A minibinder against a Helicobacter conjugal transfer protein

The binder covered a surface formed by two helical stretches, neighboring strands and adjoining loops of a conjugal transfer protein from Helicobacter. All structures and outcomes below were computed predictions, and none was measured in a laboratory.

Target sequence, possibly a single domain: MKSLVENIDKLHTTQRGVARIKRNLELKSDDILSWCKKQILSKDATLEKRGKNLYVHLPHCKLTIHSTSYTIITAYKKN

Starting minibinder, 78 residues: DNDPRRRLTELVAKVEEPNYTIYVLLARGKYTVYGLDKKGNVLAKEHVKTKKEAEKYLRGAKKLPKSMIEEALKKINQ

Predicted starting complex, target first:
């Protein structure tokens, strides 16, 4: 698998994905995709591959990405 | 696969302004340069093998502000 960081330009999400991420993380940003890309490139991000999904772990949340389509599926706050 | 901290990239330089962000990353012996706008559009992207090549690419990245390019070049050589 190619590095997620090397393929940041391929990342996308759906209108429903934007709404889901914004709602789940209570984000105020108008540019959810931009926000996600910056999180993935941050020094605090770690990557976990599990099956066909990539999980980007951040101090306060987790992003779920489908590895072959580069679709950002959703995000969740961490406990 | 039991180590969720498989961050294989090093942040060599980051220059962030309200409208643009420049990243220079090192991973697996290869440099990746990104220039993003505030919406996340990729204005500049290059993968090169050497630091010199990354610097050359940045100097030619006409969609990015010159002042940000110069700051990135300074940080690469710190």
């Amino acid at each position: 698998m190619k590095s997620l960081v090397e393929n940041i330009d391929k990342l996308h999400t759906t209108q429903r994905g934007v709404a889901r991420i914004k709602r789940n993380l209570e984000l105020k940003s108008d540019d959810i995709l931009s926000w996600c890309k910056k999180q993935i490139l941050s020094k605090d991000a770690t990557l976990e591959k599990r099956g066909k999904n990539l999980y980007v772990h951040l101090p306060h949340c987790k992003l779920t990405i489908h590895s072959t389509s580069y679709t950002i599926i959703t995000a969740y706050k961490k406990n | 696969d039991n180590d969720p901290r498989r961050r294989l990239t090093e942040l060599v330089a980051k220059v962030e302004e309200p409208n643009y962000t420049i990243y220079v990353l090192l991973a697996r012996g290869k440099y990746t340069v990104y220039g993003l706008d505030k919406k996340g559009n990729v204005l500049a992207k290059e993968h090169v093998k050497t630091k010199k090549e990354a610097e050359k690419y940045l100097r030619g990245a006409k969609k990015l502000p010159k002042s940000m390019i110069e700051e990135a070049l300074k940080k690469i050589n710190q």

Each round altered the baseline, the best design up to that point, and was judged against it. The starting design could not be placed reliably on the target.

Round 1. K30Y, in the binder's third strand, left predicted binding about the same. Neither version settled into a dependable position, so no contacts could be compared, and the substitution was dropped.

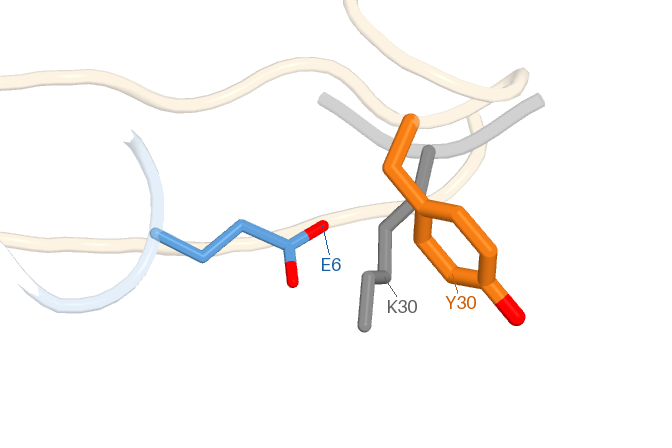
K30Y near target E6, with the old side chain gray, the new one orange and the target blue. In every panel, a dashed line is a polar contact in that particular model; the description keeps to bonds found in a majority of the models.

Round 2. R6P, in the binder's N-terminal loop, made the design about as likely to bind as before, by the model. Its placement remained uncertain, and the baseline stood.

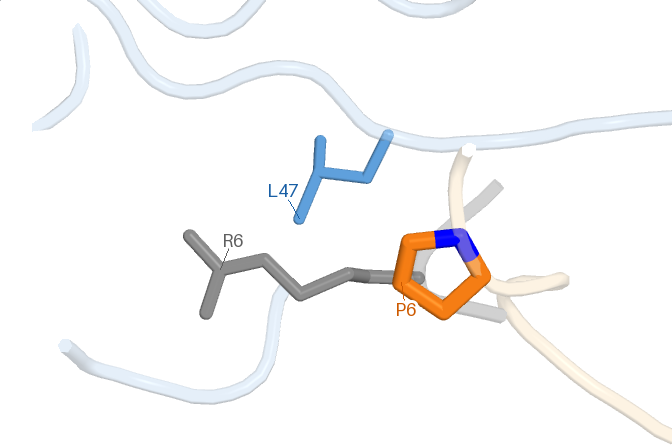
R6P with target L47.

Round 3. Y34I, in the third strand, gave a far better predicted binder. The design now docked convincingly, with I34 against target I8 and L41, which lie on different helices. A compact aliphatic side chain probably fitted this hydrophobic patch better than a bulky ring bearing a hydroxyl. I34 was carried forward.

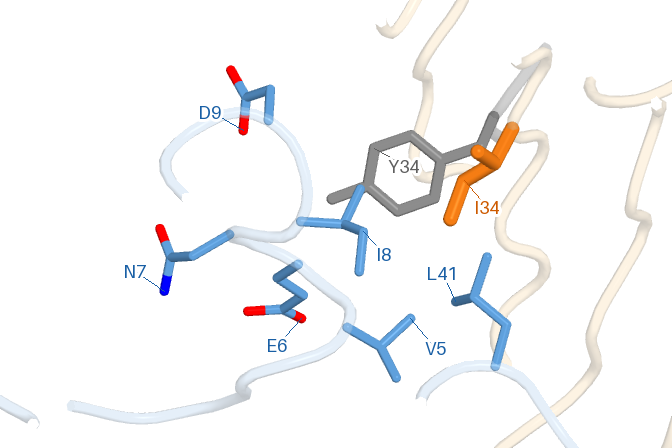
Y34I with target V5, I8, L41 and nearby residues.

Round 4. H47I, in the fourth strand, was expected to enhance affinity greatly. Histidine had rested against target E6, whereas isoleucine met both K2 and E6, plausibly covering their aliphatic stems. Elsewhere, binder L8 reached target A45 and binder K30 formed a salt bridge with target E6, although binder K45 approached the like-charged target K2. I47 was kept.

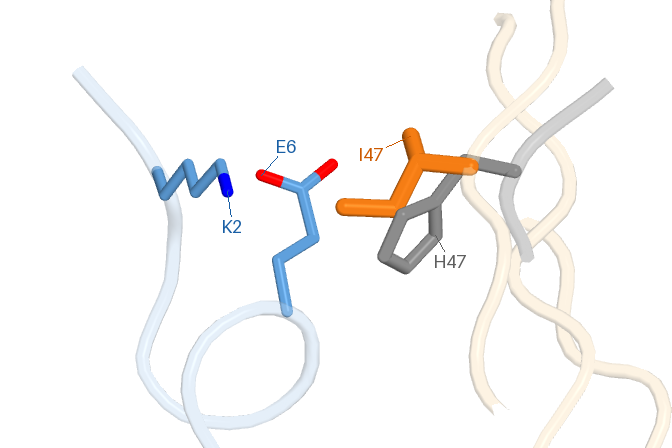
H47I with target K2 and E6.

Round 5. R5N and R7Y, both in the N-terminal loop, were together predicted to impair binding. R5 had lain against target L47, E48 and H57, hydrogen-bonding to the last, but N5 only grazed L47. Y7 traded a hydrogen bond to the target K43 backbone for one to target S3 and contacts with target V5 and L47. Binder L8 also lost its backbone bond to target A45 and some packing. Neither substitution could be blamed alone, and both were discarded.

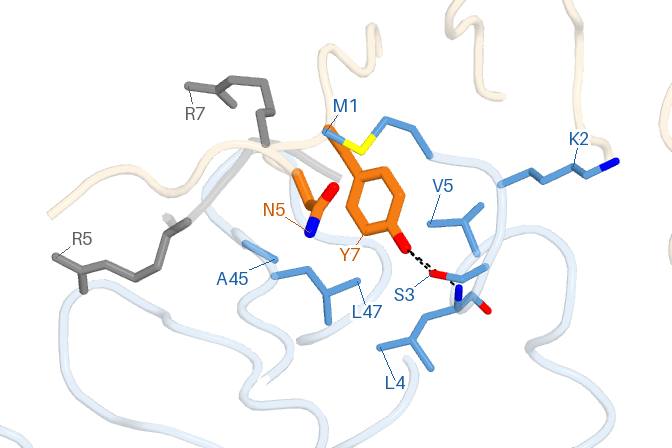
R5N and R7Y with target residues including S3, V5, A45 and L47.

Round 6. G40S, in the fourth strand, produced a far poorer predicted binder. Serine kept glycine's backbone hydrogen bond to target K37 and added a bond to target S34. However, binder E16 lost its salt bridge to target K38, binder I34 left target L41, and binder K38 lost its backbone bond to target S34. Even a small side chain seemed to wedge the surfaces apart, and glycine stayed.

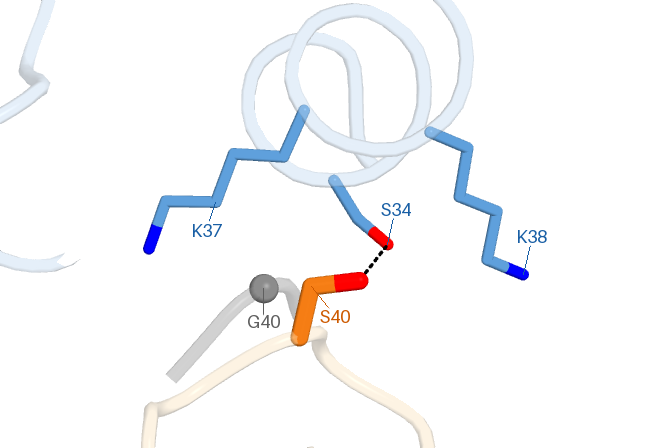
G40S with target S34, K37 and K38.

Round 7. R28K, in a loop, and Y57F, in the helix, were expected to leave affinity largely unchanged. R28 had only brushed target S3, and K28 made no lasting contact, nor did either residue at position 57. Neither substitution was retained.

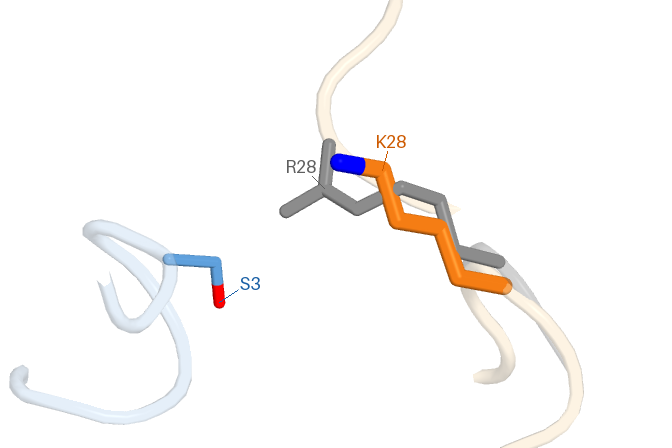
R28K with target S3.

Round 8. D37S and V42K, in the third and fourth strands, made binding far less likely, by the model. D37 had scarcely met target S34, while V42 had sat against target I8 and D9. The variant could no longer be placed reliably and was dropped. A charge beside hydrophobic target I8 was a plausible cause, but V42K was not tested alone.

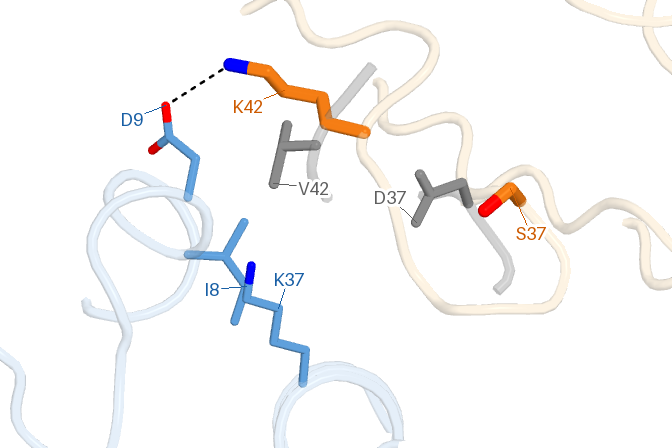
D37S and V42K with target I8, D9 and K37.

Round 9. D3S, in the N-terminal loop, and T32V, in the third strand, were together predicted to improve binding. D3 had lacked a steady partner, whereas serine hydrogen-bonded to target E48. V32, like threonine, lightly touched target V5 and E6. Removing a negative charge near E48 or a hydroxyl near V5 might have helped, and both substitutions entered the baseline.

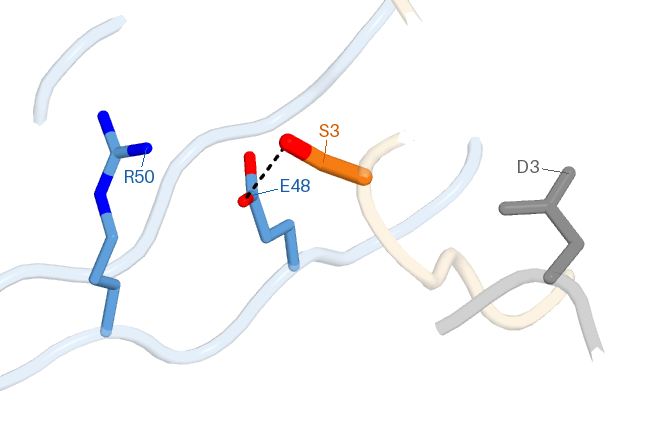
D3S with target E48 and R50, the old binder superposed on the new pose.

Round 10. K38M, in a binder loop, yielded a comparable predicted binder. Both residues bonded to target S34 through their backbone, which probably explained the tolerance. Binder S3 lost its hold on target E48 without evident cost. Lysine stayed.

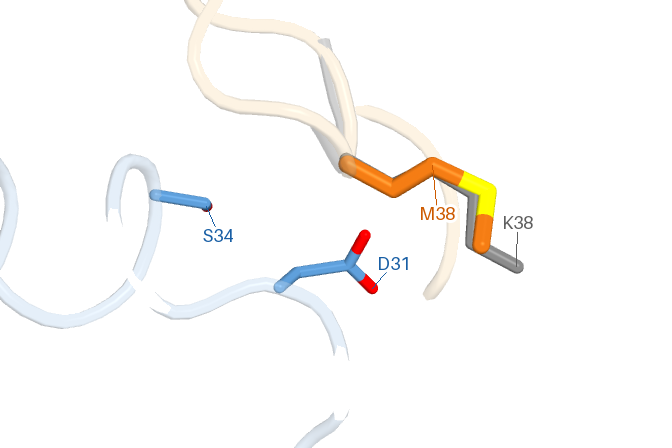
K38M with target D31 and S34.

Round 11. I34V had little effect on expected affinity. Valine still lay against target I8 and L41, suggesting that a slightly smaller branched hydrophobe also suited the patch. The baseline kept isoleucine.

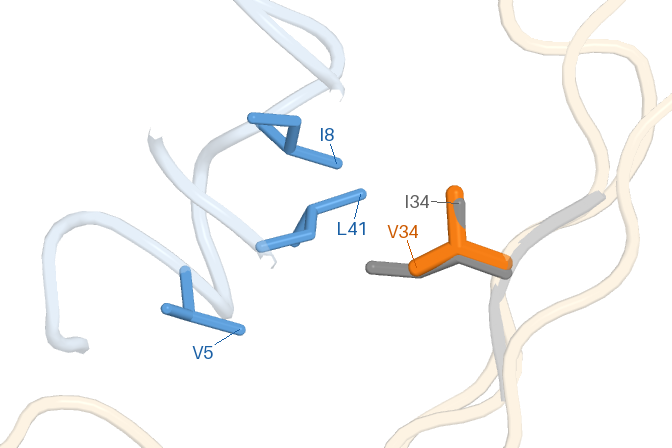
I34V with target V5, I8 and L41.

Round 12. G40E was expected to reduce affinity sharply. Glutamate contacted target S34, but the backbone bond to target K37 disappeared, as did the salt bridge from binder E16 to target K38. Despite the nearby target lysines, an acidic side chain apparently had no more room than serine. It was rejected.

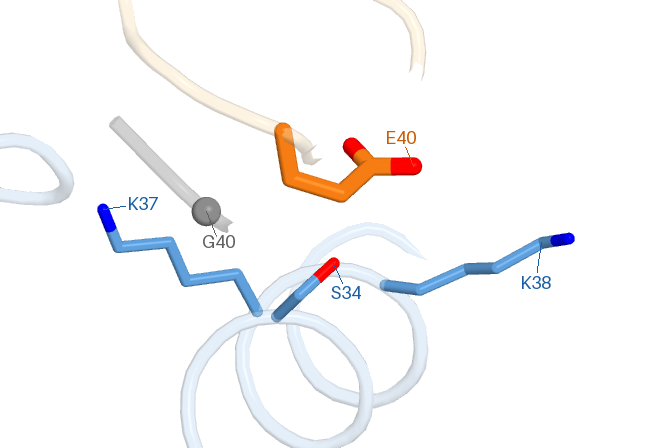
G40E with target S34, K37 and K38.

Round 13. With R28M, the design was about equally likely to bind, by the model. A hydrogen bond to the target M1 backbone gave way to packing against target S3, and binder A27 met target V5. The exchange seemed even, and arginine remained.

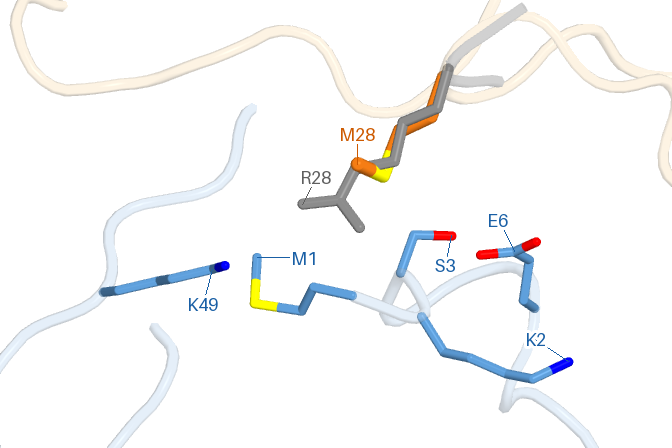
R28M with target residues including M1, S3 and E6.

Round 14. P4V and R7V, in the N-terminal loop, hardly altered predicted binding. Position 4 skimmed target L47 and E48 either way. V7 lacked arginine's bond to the target K43 backbone and only grazed target A45 and T46, so that bond appeared dispensable. The baseline stood.

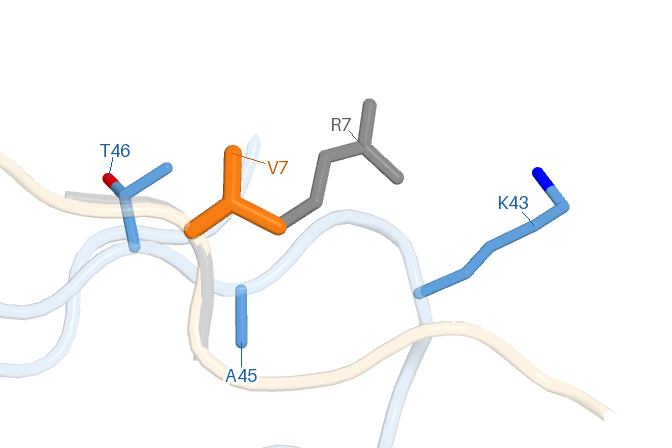
R7V with target K43, A45 and T46.

Round 15. L8G, in the same loop, combined with V32M gave a poorer predicted binder. L8 had nestled among target V5, I40, A45, L47 and V56, pairing its backbone with A45. Glycine held none of these contacts, and neighboring loop contacts lapsed, while M32 engaged target V5 and E6 more fully. Losing a hydrophobic anchor was the likelier cause, though the pair was not separated. Both were discarded.

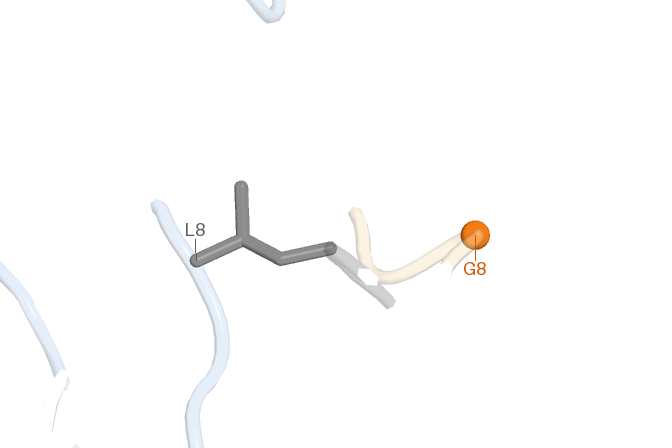
L8G with the old binder superposed on the new pose and no target residue near enough to draw.

Round 16. T9S, also in that loop, was expected to enhance affinity. Threonine had rested on target V5, whereas serine only brushed target V5, L41, S42 and K43. Binder V32 closed on V5, while binder L8 lost contact with target V5 and I40. These shifts did not clearly explain the gain. S9 was kept.

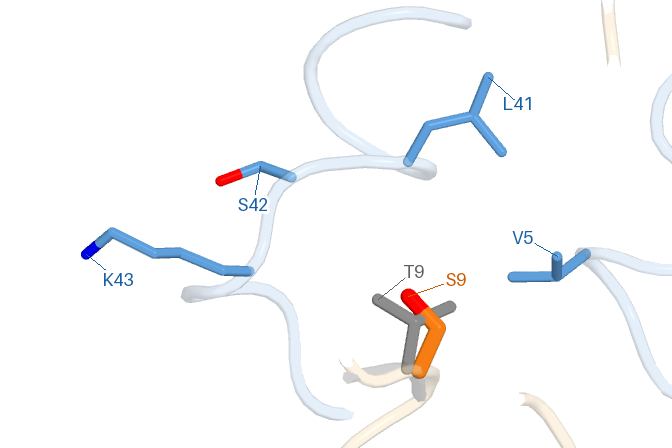
T9S with target V5, L41, S42 and K43.

Round 17. Y23D, in the second strand, was predicted to leave binding much as it was. Aspartate contacted target L41 as tyrosine had, suggesting that the ring was not essential there. The baseline retained tyrosine.

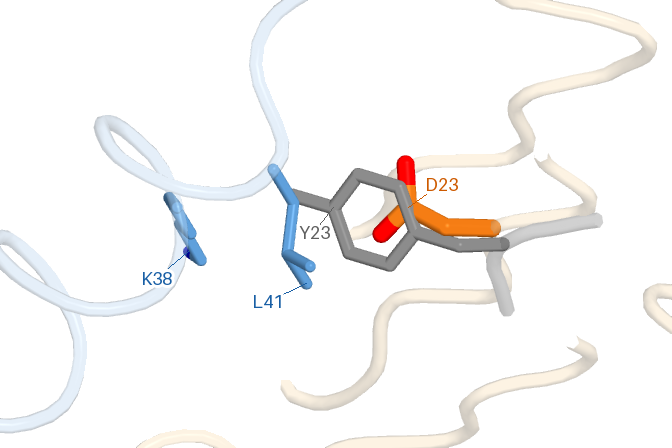
Y23D with target K38 and L41.

The best design came from round 16 and carried D3S, T9S, T32V, Y34I and H47I. It was a far better predicted binder than the start, with a confidently modelled interface.

Final sequence: DNSPRRRLSELVAKVEEPNYTIYVLLARGKYVVIGLDKKGNVLAKEIVKTKKEAEKYLRGAKKLPKSMIEEALKKINQ

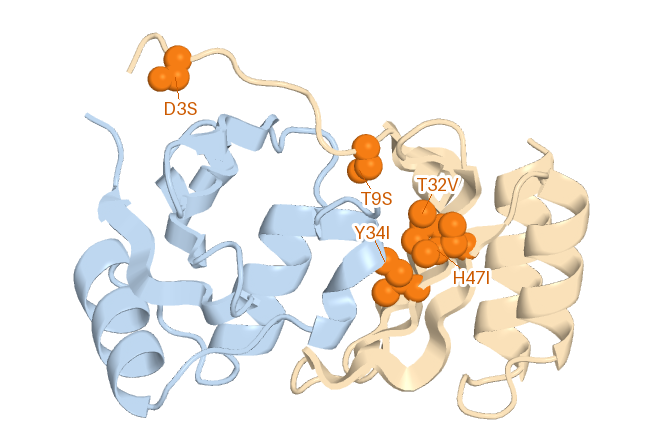
The final complex, with the target pale blue, the binder pale orange and side chains that differ from the start as orange spheres.

The predictions favored a binder sheet presenting compact hydrophobic side chains to the target's helices: isoleucine or valine at position 34 against target I8 and L41, isoleucine at 47 against target K2 and E6, and probably valine at 42 against target I8 and D9. They favored glycine at 40, whose backbone bonded to target K37, next to the salt bridge between binder E16 and target K38.

In the binder's N-terminal loop, leucine at 8 appeared to serve as an anchor among target L4, A45, L47 and V56, and serine was preferred to threonine at 9. Serine at 3 and valine at 32 were supported only as a pair. Binder positions 23, 28 and 38 tolerated the substitutions tried. The predictions disfavored tyrosine at 34, histidine at 47 and either side chain tried at 40, along with the combinations R5N with R7Y, D37S with V42K, and L8G with V32M.